# Nanobody variants against a bacterial bAvd-like domain-containing protein

Target, the bAvd-like domain-containing protein: MNDLDIPIFKKTYELYKTFYAIRQTVPKQDRYALWQKCENMLLDIMEHIMIGGQVPKQQKLPFLEKASTEINMFRIFVRLAKDIKAIDTKKYILLQEHIDEIGRMLGGWIKSIKDGR

Starting nanobody binder, numbered sequentially like the target: QVQLVESGGGLVQAGGSLRLSCAASGSTFDIKLMGWYRQAPGKQRDFLAVIGNKNTISYADSVKGRFTISRDNAKNTAYLQMNSLKVEDTAVYYCAAFTIAGLDEDYWGQGTQVTVSS

Modelled complex:
């Protein structure tokens, strides 16, 4: 199996593209504060997922579990962005759909490693 | 497209040190990870170390404590400092770069020979 053909990398990239495209609609007061913090969190998630893909199986789990924790924190911050009206409900739902999918993929990958796959 | 050029290999006595460099050129903004690998004669290629843009680092257990990966983002260059070298470290050392758009396509240098004599 080719680890580099893992769908989670593509899904994480699509989340970043969606997140970045929304930036122009975020009010200026939130763009350089909350939204910038959200972007930094997303870049951390991407880096941990990518490292998890490149290290040997016995070294993957710490990076994947860190990414899982970070995606859950990102979920909370995206909800905050909606609650303060930095993004509208449509953008919120779109981001949460990506977040939910990546979370499920991380959970499945972590389970696979713990089961000895 | 990304091109990688390794340098710094050579012959060294056991217990010695070498510093490898990997200079990246081309579409370097797309690079998210850089790593070092090695292949000894008759062996499969082994992972050694990886470093991300936000300086997350991981090492293979076999080199932890002896090897240090670092990155100079201004120079688009990754380094591997190798201390306390052993004869079993003799191998061709490869630099690799990984992009999101190139997750299906890894970029590799041509390799640099490291020979550790007893």
């Amino acid at each position: 199996m080719n680890d580099l053909d893992i769908p989670i990398f593509k899904k994480t990239y699509e989340l970043y593209k969606t997140f970045y495209a929304i930036r122009q609609t975020v009010p200026k007061q939130d763009r350089y504060a909350l939204w910038q913090k959200c972007e930094n969190m997303l870049l951390d998630i991407m880096e941990h997922i990518m490292i998890g893909g490149q290290v040997p199986k016995q070294q993957k789990l710490p990076f994947l579990e860190k990414a899982s924790t970070e995606i859950n924190m990102f979920r909370i911050f995206v909800r905050l962005a909606k609650d303060i009206k930095a993004i509208d409900t449509k953008k919120y739902i779109l981001l949460q759909e990506h977040i939910d999918e990546i979370g499920r993929m991380l959970g499945g990958w972590i389970k696979s490693i713990k089961d000895g796959r | 497209q990304v091109q990688l050029v390794e340098s710094g290999g050579g012959l060294v006595q056991a217990g010695g040190s070498l510093r490898l460099s990997c200079a990246a050129s081309g579409s370097t903004f797309d690079i998210k990870l850089m790593g070092w690998y090695r292949q000894a004669p008759g062996k499969q290629r082994d992972f050694l170390a990886v470093i991300g843009n936000k300086n997350t680092i991981s090492y293979a257990d076999s080199v932890k404590g002896r090897f240090t990966i670092s990155r100079d983002n201004a120079k688009n260059t990754a380094y591997l400092q190798m201390n306390s070298l052993k004869v079993e470290d003799t191998a061709v050392y490869y630099c690799a770069a990984f992009t999101i758009a190139g997750l299906d396509e890894d970029y590799w240098g041509q390799g640099t020979q490291v020979t550790v004599s007893s």

All structures and binding effects described here come from computation rather than measurement.

## 1. F to D at position 98

In the binder's CDR3, F98 rests against target Q54. What happens when an aspartate takes its place?

Prediction: The variant is a far poorer predicted binder and has no reliable docked arrangement. Aspartate probably cannot supply the ring's packing, and its charge may be costly to bury. The starting design remains the current lead.

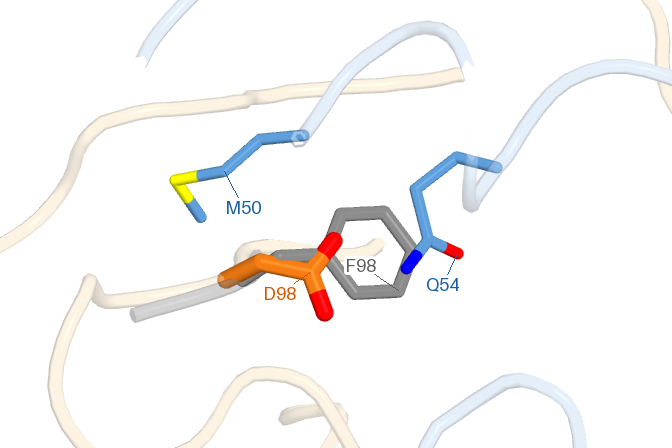
F to D at binder position 98, overlaid on the earlier pose, with the old side chain gray, the new one orange and target M50 and Q54 blue. In every panel, a dashed line is a polar contact in that particular model; the text follows the consensus of the predictions, so the two can differ.

## 2. L to S at position 33

The binder's L33, in CDR1, nestles against target M50, I51 and Q54. Can serine do this job?

Prediction: Serine underperforms badly in silico, and the complex cannot be placed with confidence. A small polar side chain likely leaves the greasy surface of target M50 and I51 uncovered.

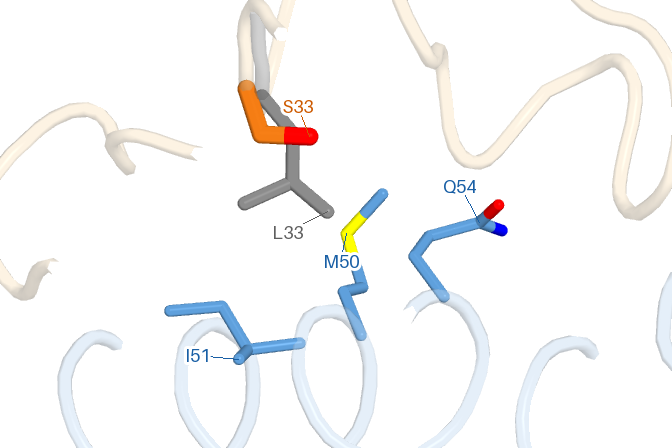
L to S at binder position 33, overlaid on the earlier pose beside target M50, I51 and Q54.

## 3. N to R at position 53

N53 in the binder's CDR2 makes a backbone hydrogen bond to target E47. How does arginine fare near this acid?

Prediction: It gives a much poorer predicted binder, with no dependable pose. A nearby opposite charge does not guarantee a salt bridge, and the long side chain may disturb the loop shape that presents the backbone to target E47.

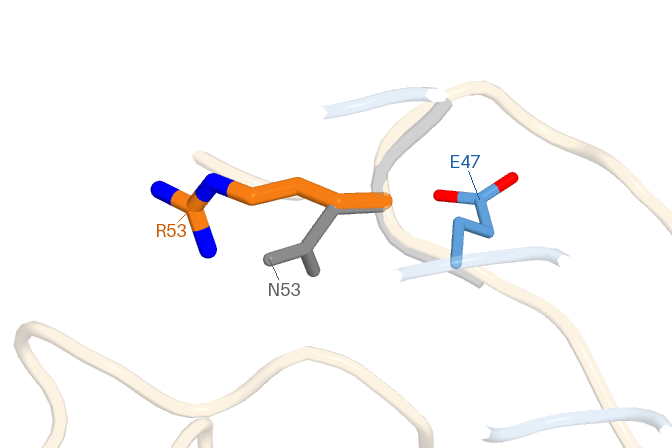
N to R at binder position 53, with target E47.

## 4. L to Q at position 33

Glutamine is closer in size than serine to the binder's L33. Can it take over the contacts with target M50, I51 and Q54?

Prediction: This variant also falls far behind the current lead in silico, and its placement is uncertain. Size alone seems insufficient, presumably because a polar amide suits this largely nonpolar patch poorly.

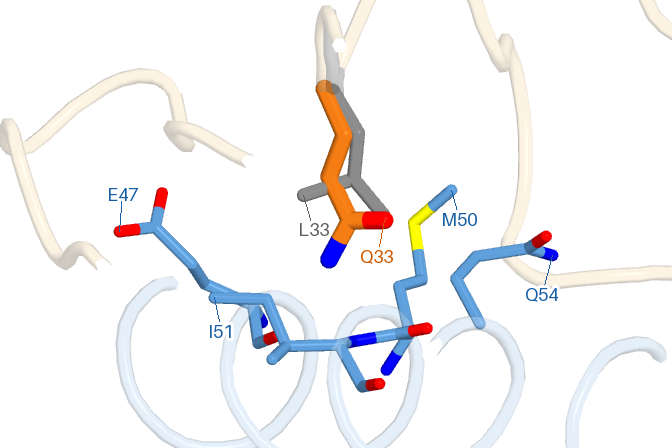
L to Q at binder position 33, overlaid on the earlier pose near target E47, M50, I51 and Q54.

## 5. D to T at position 104

The binder's D104, in CDR3, only grazes target L4. What does threonine do here?

Prediction: The result is a far poorer predicted binder that finds no trustworthy pose. So faint a contact does not explain the loss, though a branched side chain might alter the loop's shape.

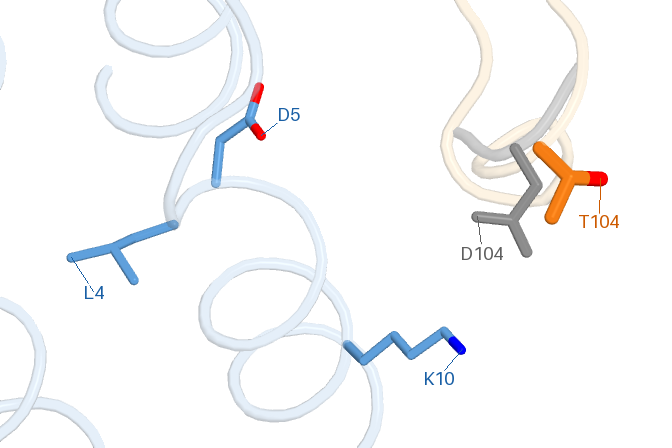
D to T at binder position 104, with target L4, D5 and K10.

## 6. K to R at position 54

K54 in the binder's CDR2 lies along target L43, D44 and E47, with a salt bridge to D44 and a backbone hydrogen bond to E47. Does the choice of basic residue matter?

Prediction: Arginine is the better predicted binder, and this variant becomes the current lead. Its contacts match lysine's, so they do not explain the gain. The broad guanidinium group may simply pair with target D44 more favorably.

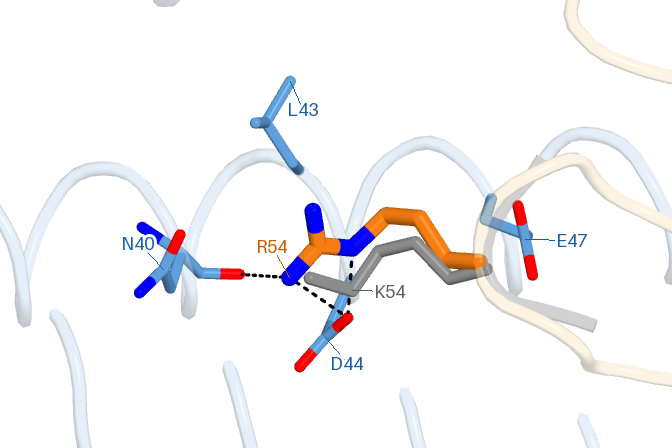
K to R at binder position 54, with target N40, L43, D44 and E47.

## 7. F to S at position 98

The current lead still sets the ring of F98 against target Q54. How does a small, neutral hydroxyl compare?

Prediction: Serine underperforms in silico. The binder's S98 and Y37 both gain hydrogen bonds to target Q54, but packing at position 98 disappears, and binder R54 no longer packs against target D44. The new bonds apparently fail to repay those losses.

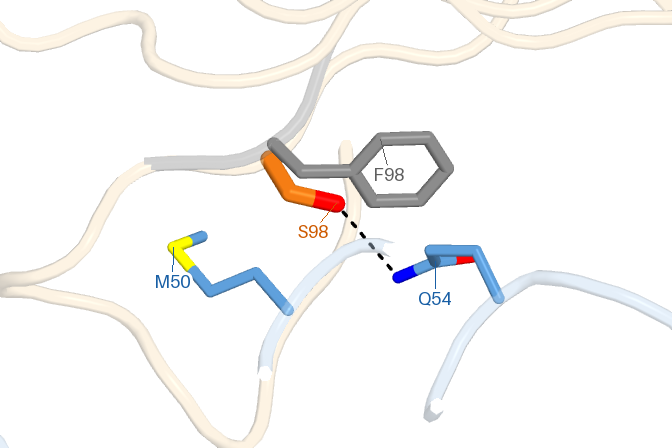
F to S at binder position 98, with target M50 and Q54.

## 8. V to M at position 50

V50 in the binder's CDR2 touches target I51. What comes of a longer hydrophobic side chain?

Prediction: Modelled binding is essentially unchanged, so valine stays. Methionine reaches target V55 as well as I51, and binder N55 gains a backbone hydrogen bond to target E47. Binder Y59, however, loses its backbone bond to target Q59, and these shifts may cancel.

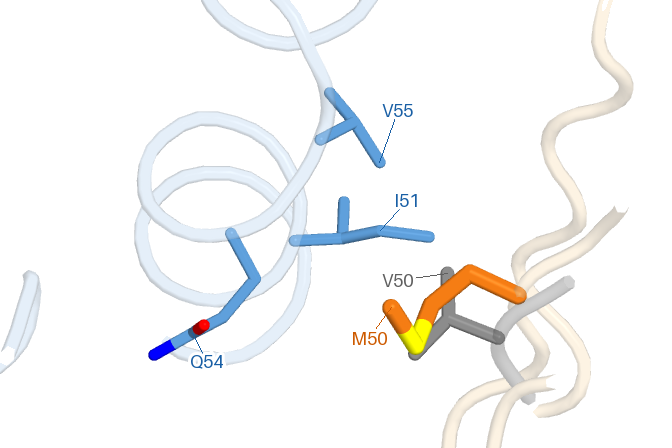
V to M at binder position 50, with target I51, Q54 and V55.

## 9. F to Q at position 98

What if the binder's F98, which leans on target Q54, becomes a glutamine itself?

Prediction: The variant outperforms the current lead in silico and replaces it. Binder Q98 both packs against target Q54 and hydrogen-bonds to it. New hydrogen bonds also join binder Y37 to target Q54 and binder S58 to target Q59. Glutamine probably succeeds by offering the bulk that serine lacks and a polar tip without aspartate's charge.

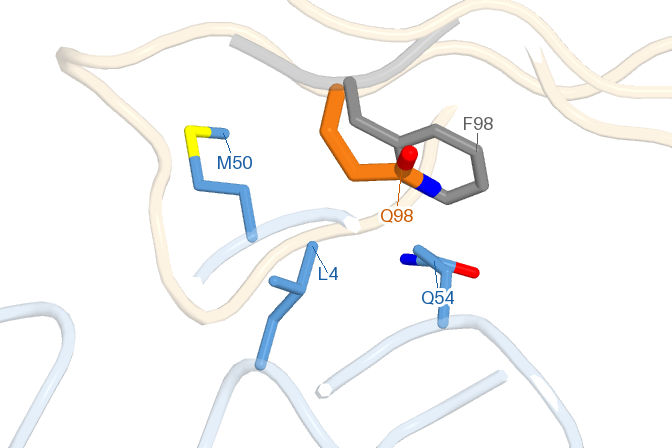
F to Q at binder position 98, with target L4, M50 and Q54.

## 10. T to R at position 56 and S to A at position 58

In the binder's CDR2, T56 hydrogen-bonds to target E47 through backbone and side chain, and touches E47, H48, I51 and F63. Binder S58 bonds to target Q59 and touches F63. What follows from replacing both?

Prediction: The pair makes a poorer predicted binder. Binder R56 forms salt bridges to target D44 and E47 and a hydrogen bond to H48, but leaves I51 and F63. Binder A58 keeps target F63 and loses Q59, while binder Q98 picks up target M50. The salt bridges may not cover the lost contacts, though this variant cannot separate the replacements.

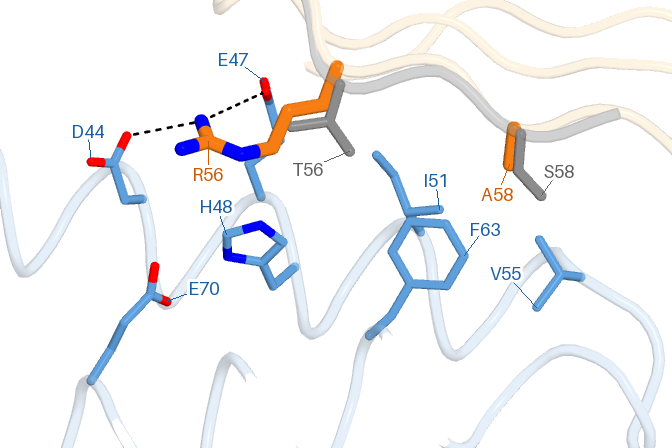
T to R at binder position 56 and S to A at 58, with target D44, E47, H48, I51 and F63.

## 11. G to A at position 102

G102 in the binder's CDR3 has no persistent contact with the target. Does adding a methyl group matter?

Prediction: The two designs perform about equally in silico, and glycine is retained. Alanine makes no lasting contact either, although binder Q98 now touches target M50. The loop seems to tolerate this small addition.

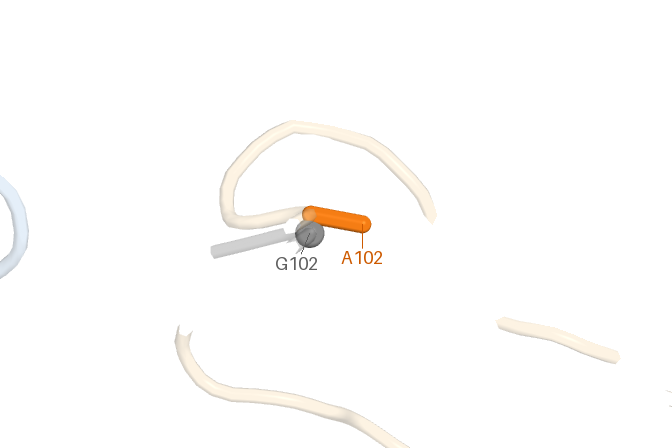
G to A at binder position 102, with no target residue near enough to draw.

## 12. T to R at position 56

The binder's T56 bonds to target E47 and fits against H48, I51 and F63. How does arginine fare with binder S58 left in place?

Prediction: It underperforms severely in silico, with no convincing pose. Compact threonine seems to combine bonding and packing in a way arginine cannot. The double replacement lost less, so alanine at binder position 58 appears to have softened the damage.

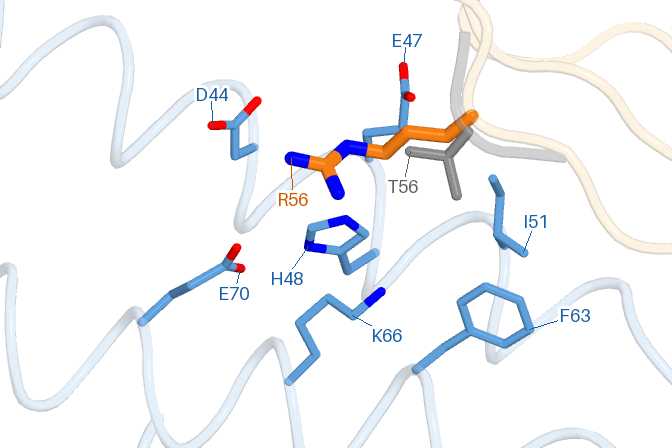
T to R at binder position 56, overlaid on the earlier pose near target D44, E47, H48, I51 and F63.

## 13. L to Q at position 103

In the current lead, L103 of CDR3 lies against target F9, K10 and Y13. What does a polar side chain change?

Prediction: The variant is neither a better nor a poorer predicted binder, and it is not carried forward. Glutamine keeps target F9 and K10, loses Y13 and hydrogen-bonds to the K10 backbone. That looks like an even exchange.

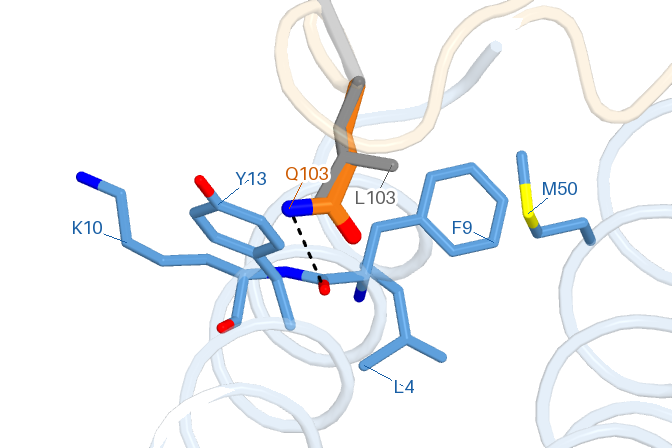
L to Q at binder position 103, with target F9, K10 and Y13.

## 14. R to I at position 54 and D to T at position 104

The binder's R54 lies along target L43, D44 and E47 and forms a salt bridge with D44. Binder D104 now touches target K10. What is the effect of removing both charges?

Prediction: This is a far poorer predicted binder. Binder I54 still touches target D44 and E47 and keeps the backbone bond to E47, but loses L43 and the salt bridge. Binder T104 shifts to target I6, and binder Q98 gains target M50. The missing salt bridge is a plausible cause, but threonine at 104 was damaging alone earlier, so the blame cannot be assigned.

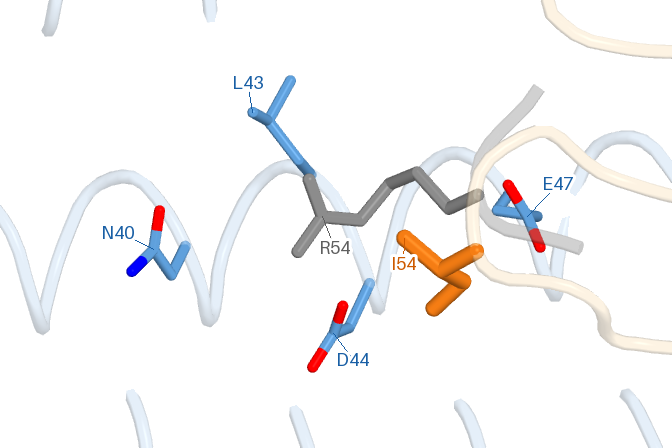
R to I at binder position 54, with target N40, L43, D44 and E47.

## 15. V to S at position 50

The binder's V50 makes a nonpolar contact with target I51. Can serine stand in?

Prediction: The variant trails the current lead by a wide margin in silico and has no well-defined pose. Since methionine was tolerated, the position probably needs hydrophobic character more than one exact shape.

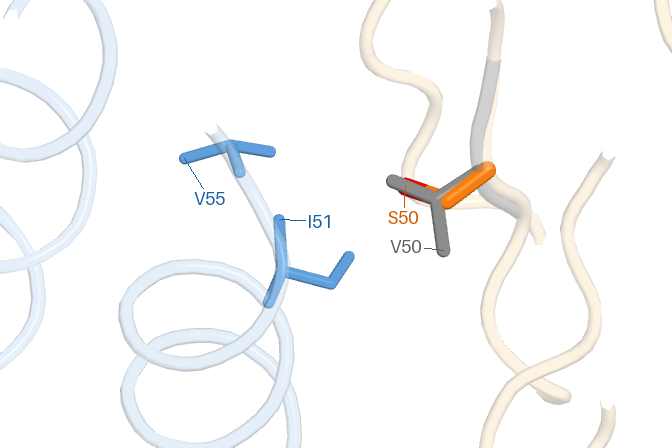
V to S at binder position 50, overlaid on the earlier pose beside target I51 and V55.

## 16. L to P at position 103 and D to G at position 104

The binder's L103 meets target F9, K10 and Y13, and its D104 meets target K10. What happens with proline and glycine in this stretch of CDR3?

Prediction: The variant is a better predicted binder and becomes the current lead. Its contacts are fainter and do not explain the gain: binder P103 just brushes target M1, L4 and F9, and binder G104 brushes L4. Proline followed by glycine often favors a turn, which might suit this loop, but neither replacement can be credited alone.

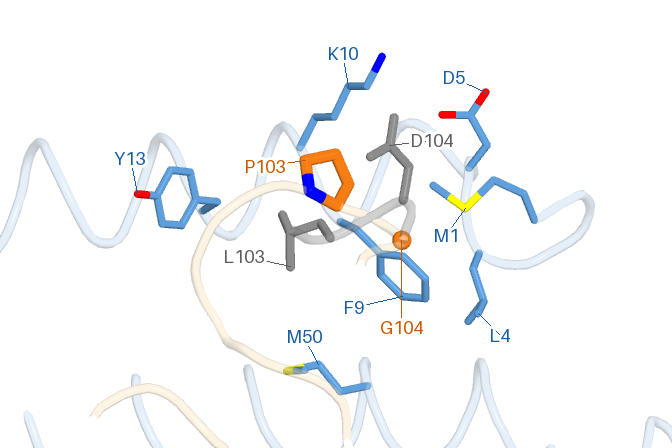
L to P at binder position 103 and D to G at 104, with target M1, L4, F9, K10 and Y13.

## 17. S to E at position 58

The binder's S58 hydrogen-bonds to target Q59 and touches F63. How does a longer, acidic residue compare?

Prediction: Glutamate underperforms in silico. It keeps both contacts and adds target V55, but neighboring binder T56 loses its hydrogen bond and packing with target H48. The larger side chain may nudge CDR2 out of position, or its charge may sit poorly among nonpolar residues.

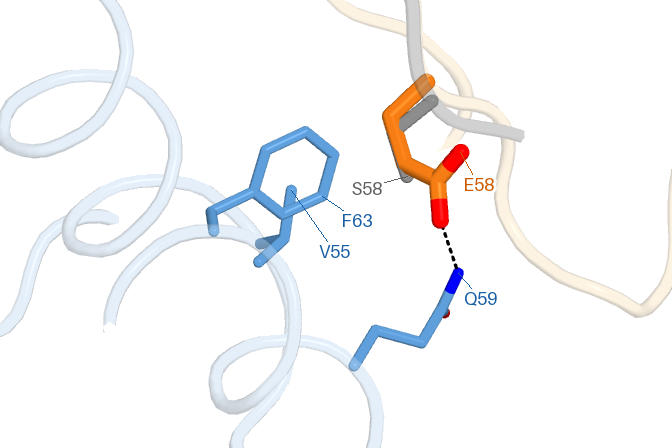
S to E at binder position 58, with target V55, Q59 and F63.

## 18. L to F at position 33

The binder's L33 sits against target M50, I51 and Q54. What does a larger hydrophobic residue do there?

Prediction: Phenylalanine gives a much poorer predicted binder. It retains target M50 and Q54 but misses I51, and binder S58 loses its hydrogen bond to target Q59. Taken with serine and glutamine, this suggests that the site needs leucine's shape as well as its hydrophobicity.

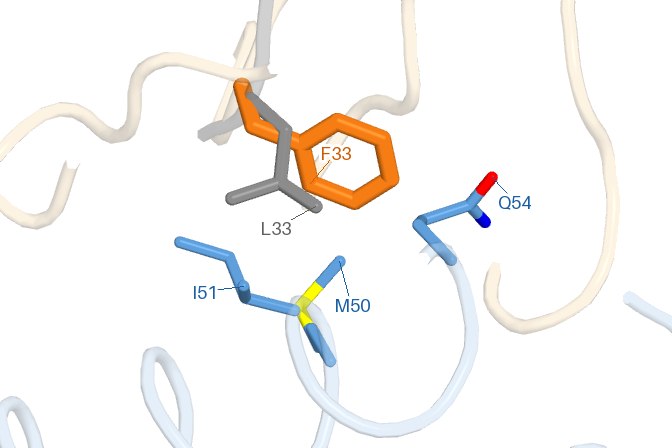
L to F at binder position 33, with target M50, I51 and Q54.

## 19. E to F at position 105

E105 in the binder's CDR3 makes no sustained contact with the target. What does an aromatic ring do in its place?

Prediction: The variant outperforms the current lead in silico and takes over from it. Binder F105 settles against target Q54, and binder A101 gains contact with target Y13. Binder Q98 gives up its packing with Q54 but keeps the hydrogen bond. The ring probably turns an idle position into useful contact surface.

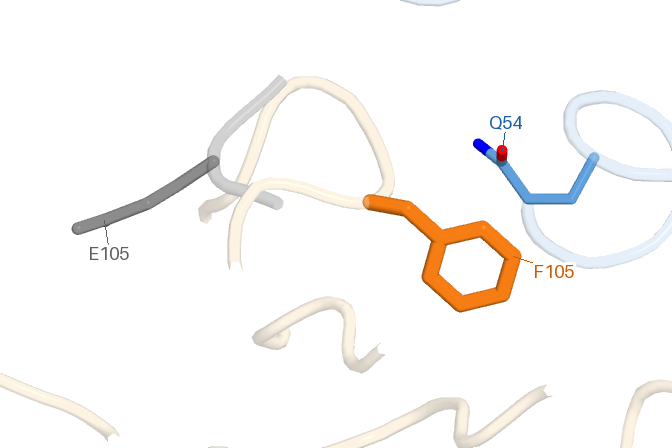
E to F at binder position 105 beside target Q54, with the old binder overlaid on the new pose.

## The resulting design

The best design overall is a far better predicted binder than the starting nanobody, and its interface is modelled with confidence. It carries K to R at position 54, F to Q at 98, L to P at 103, D to G at 104 and E to F at 105.

Its sequence is: QVQLVESGGGLVQAGGSLRLSCAASGSTFDIKLMGWYRQAPGKQRDFLAVIGNRNTISYADSVKGRFTISRDNAKNTAYLQMNSLKVEDTAVYYCAAQTIAGPGFDYWGQGTQVTVSS

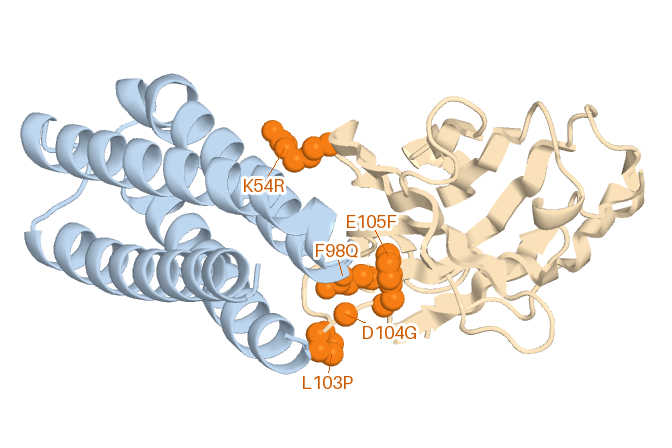
The whole final complex, with the target pale blue, the binder pale orange and side chains that differ from the start as orange spheres.

## What this target wants from a binder

The predictions favor close-fitting hydrophobic side chains against the target's helical M50 and I51. Binder position 33 prefers leucine to serine, glutamine or phenylalanine, and position 50 accepts valine or methionine but not serine. Binder F47 and I100, never varied, extend the nonpolar contact, F47 to target V55 and P56 and I100 to Y13 and M46.

At the target's acidic D44 and E47, the predictions favor arginine at binder position 54 for the salt bridge to D44, with the CDR2 backbone bonding to E47 and K32 pairing with it. The binder does best keeping N53, compact T56 against target E47, H48, I51 and F63, and small S58 beside target Q59. Positive charge is not welcome everywhere: arginine at binder position 53 or 56 lowers predicted binding, as does glutamate at 58.

Around target Q54, the favored combination is a neutral hydrogen-bonding glutamine at binder position 98 and an aromatic ring at 105. Aspartate and serine at 98 are best avoided. Nearby in CDR3, the predictions favor proline and glycine together at 103 and 104 despite their light contacts, and they disfavor threonine at 104.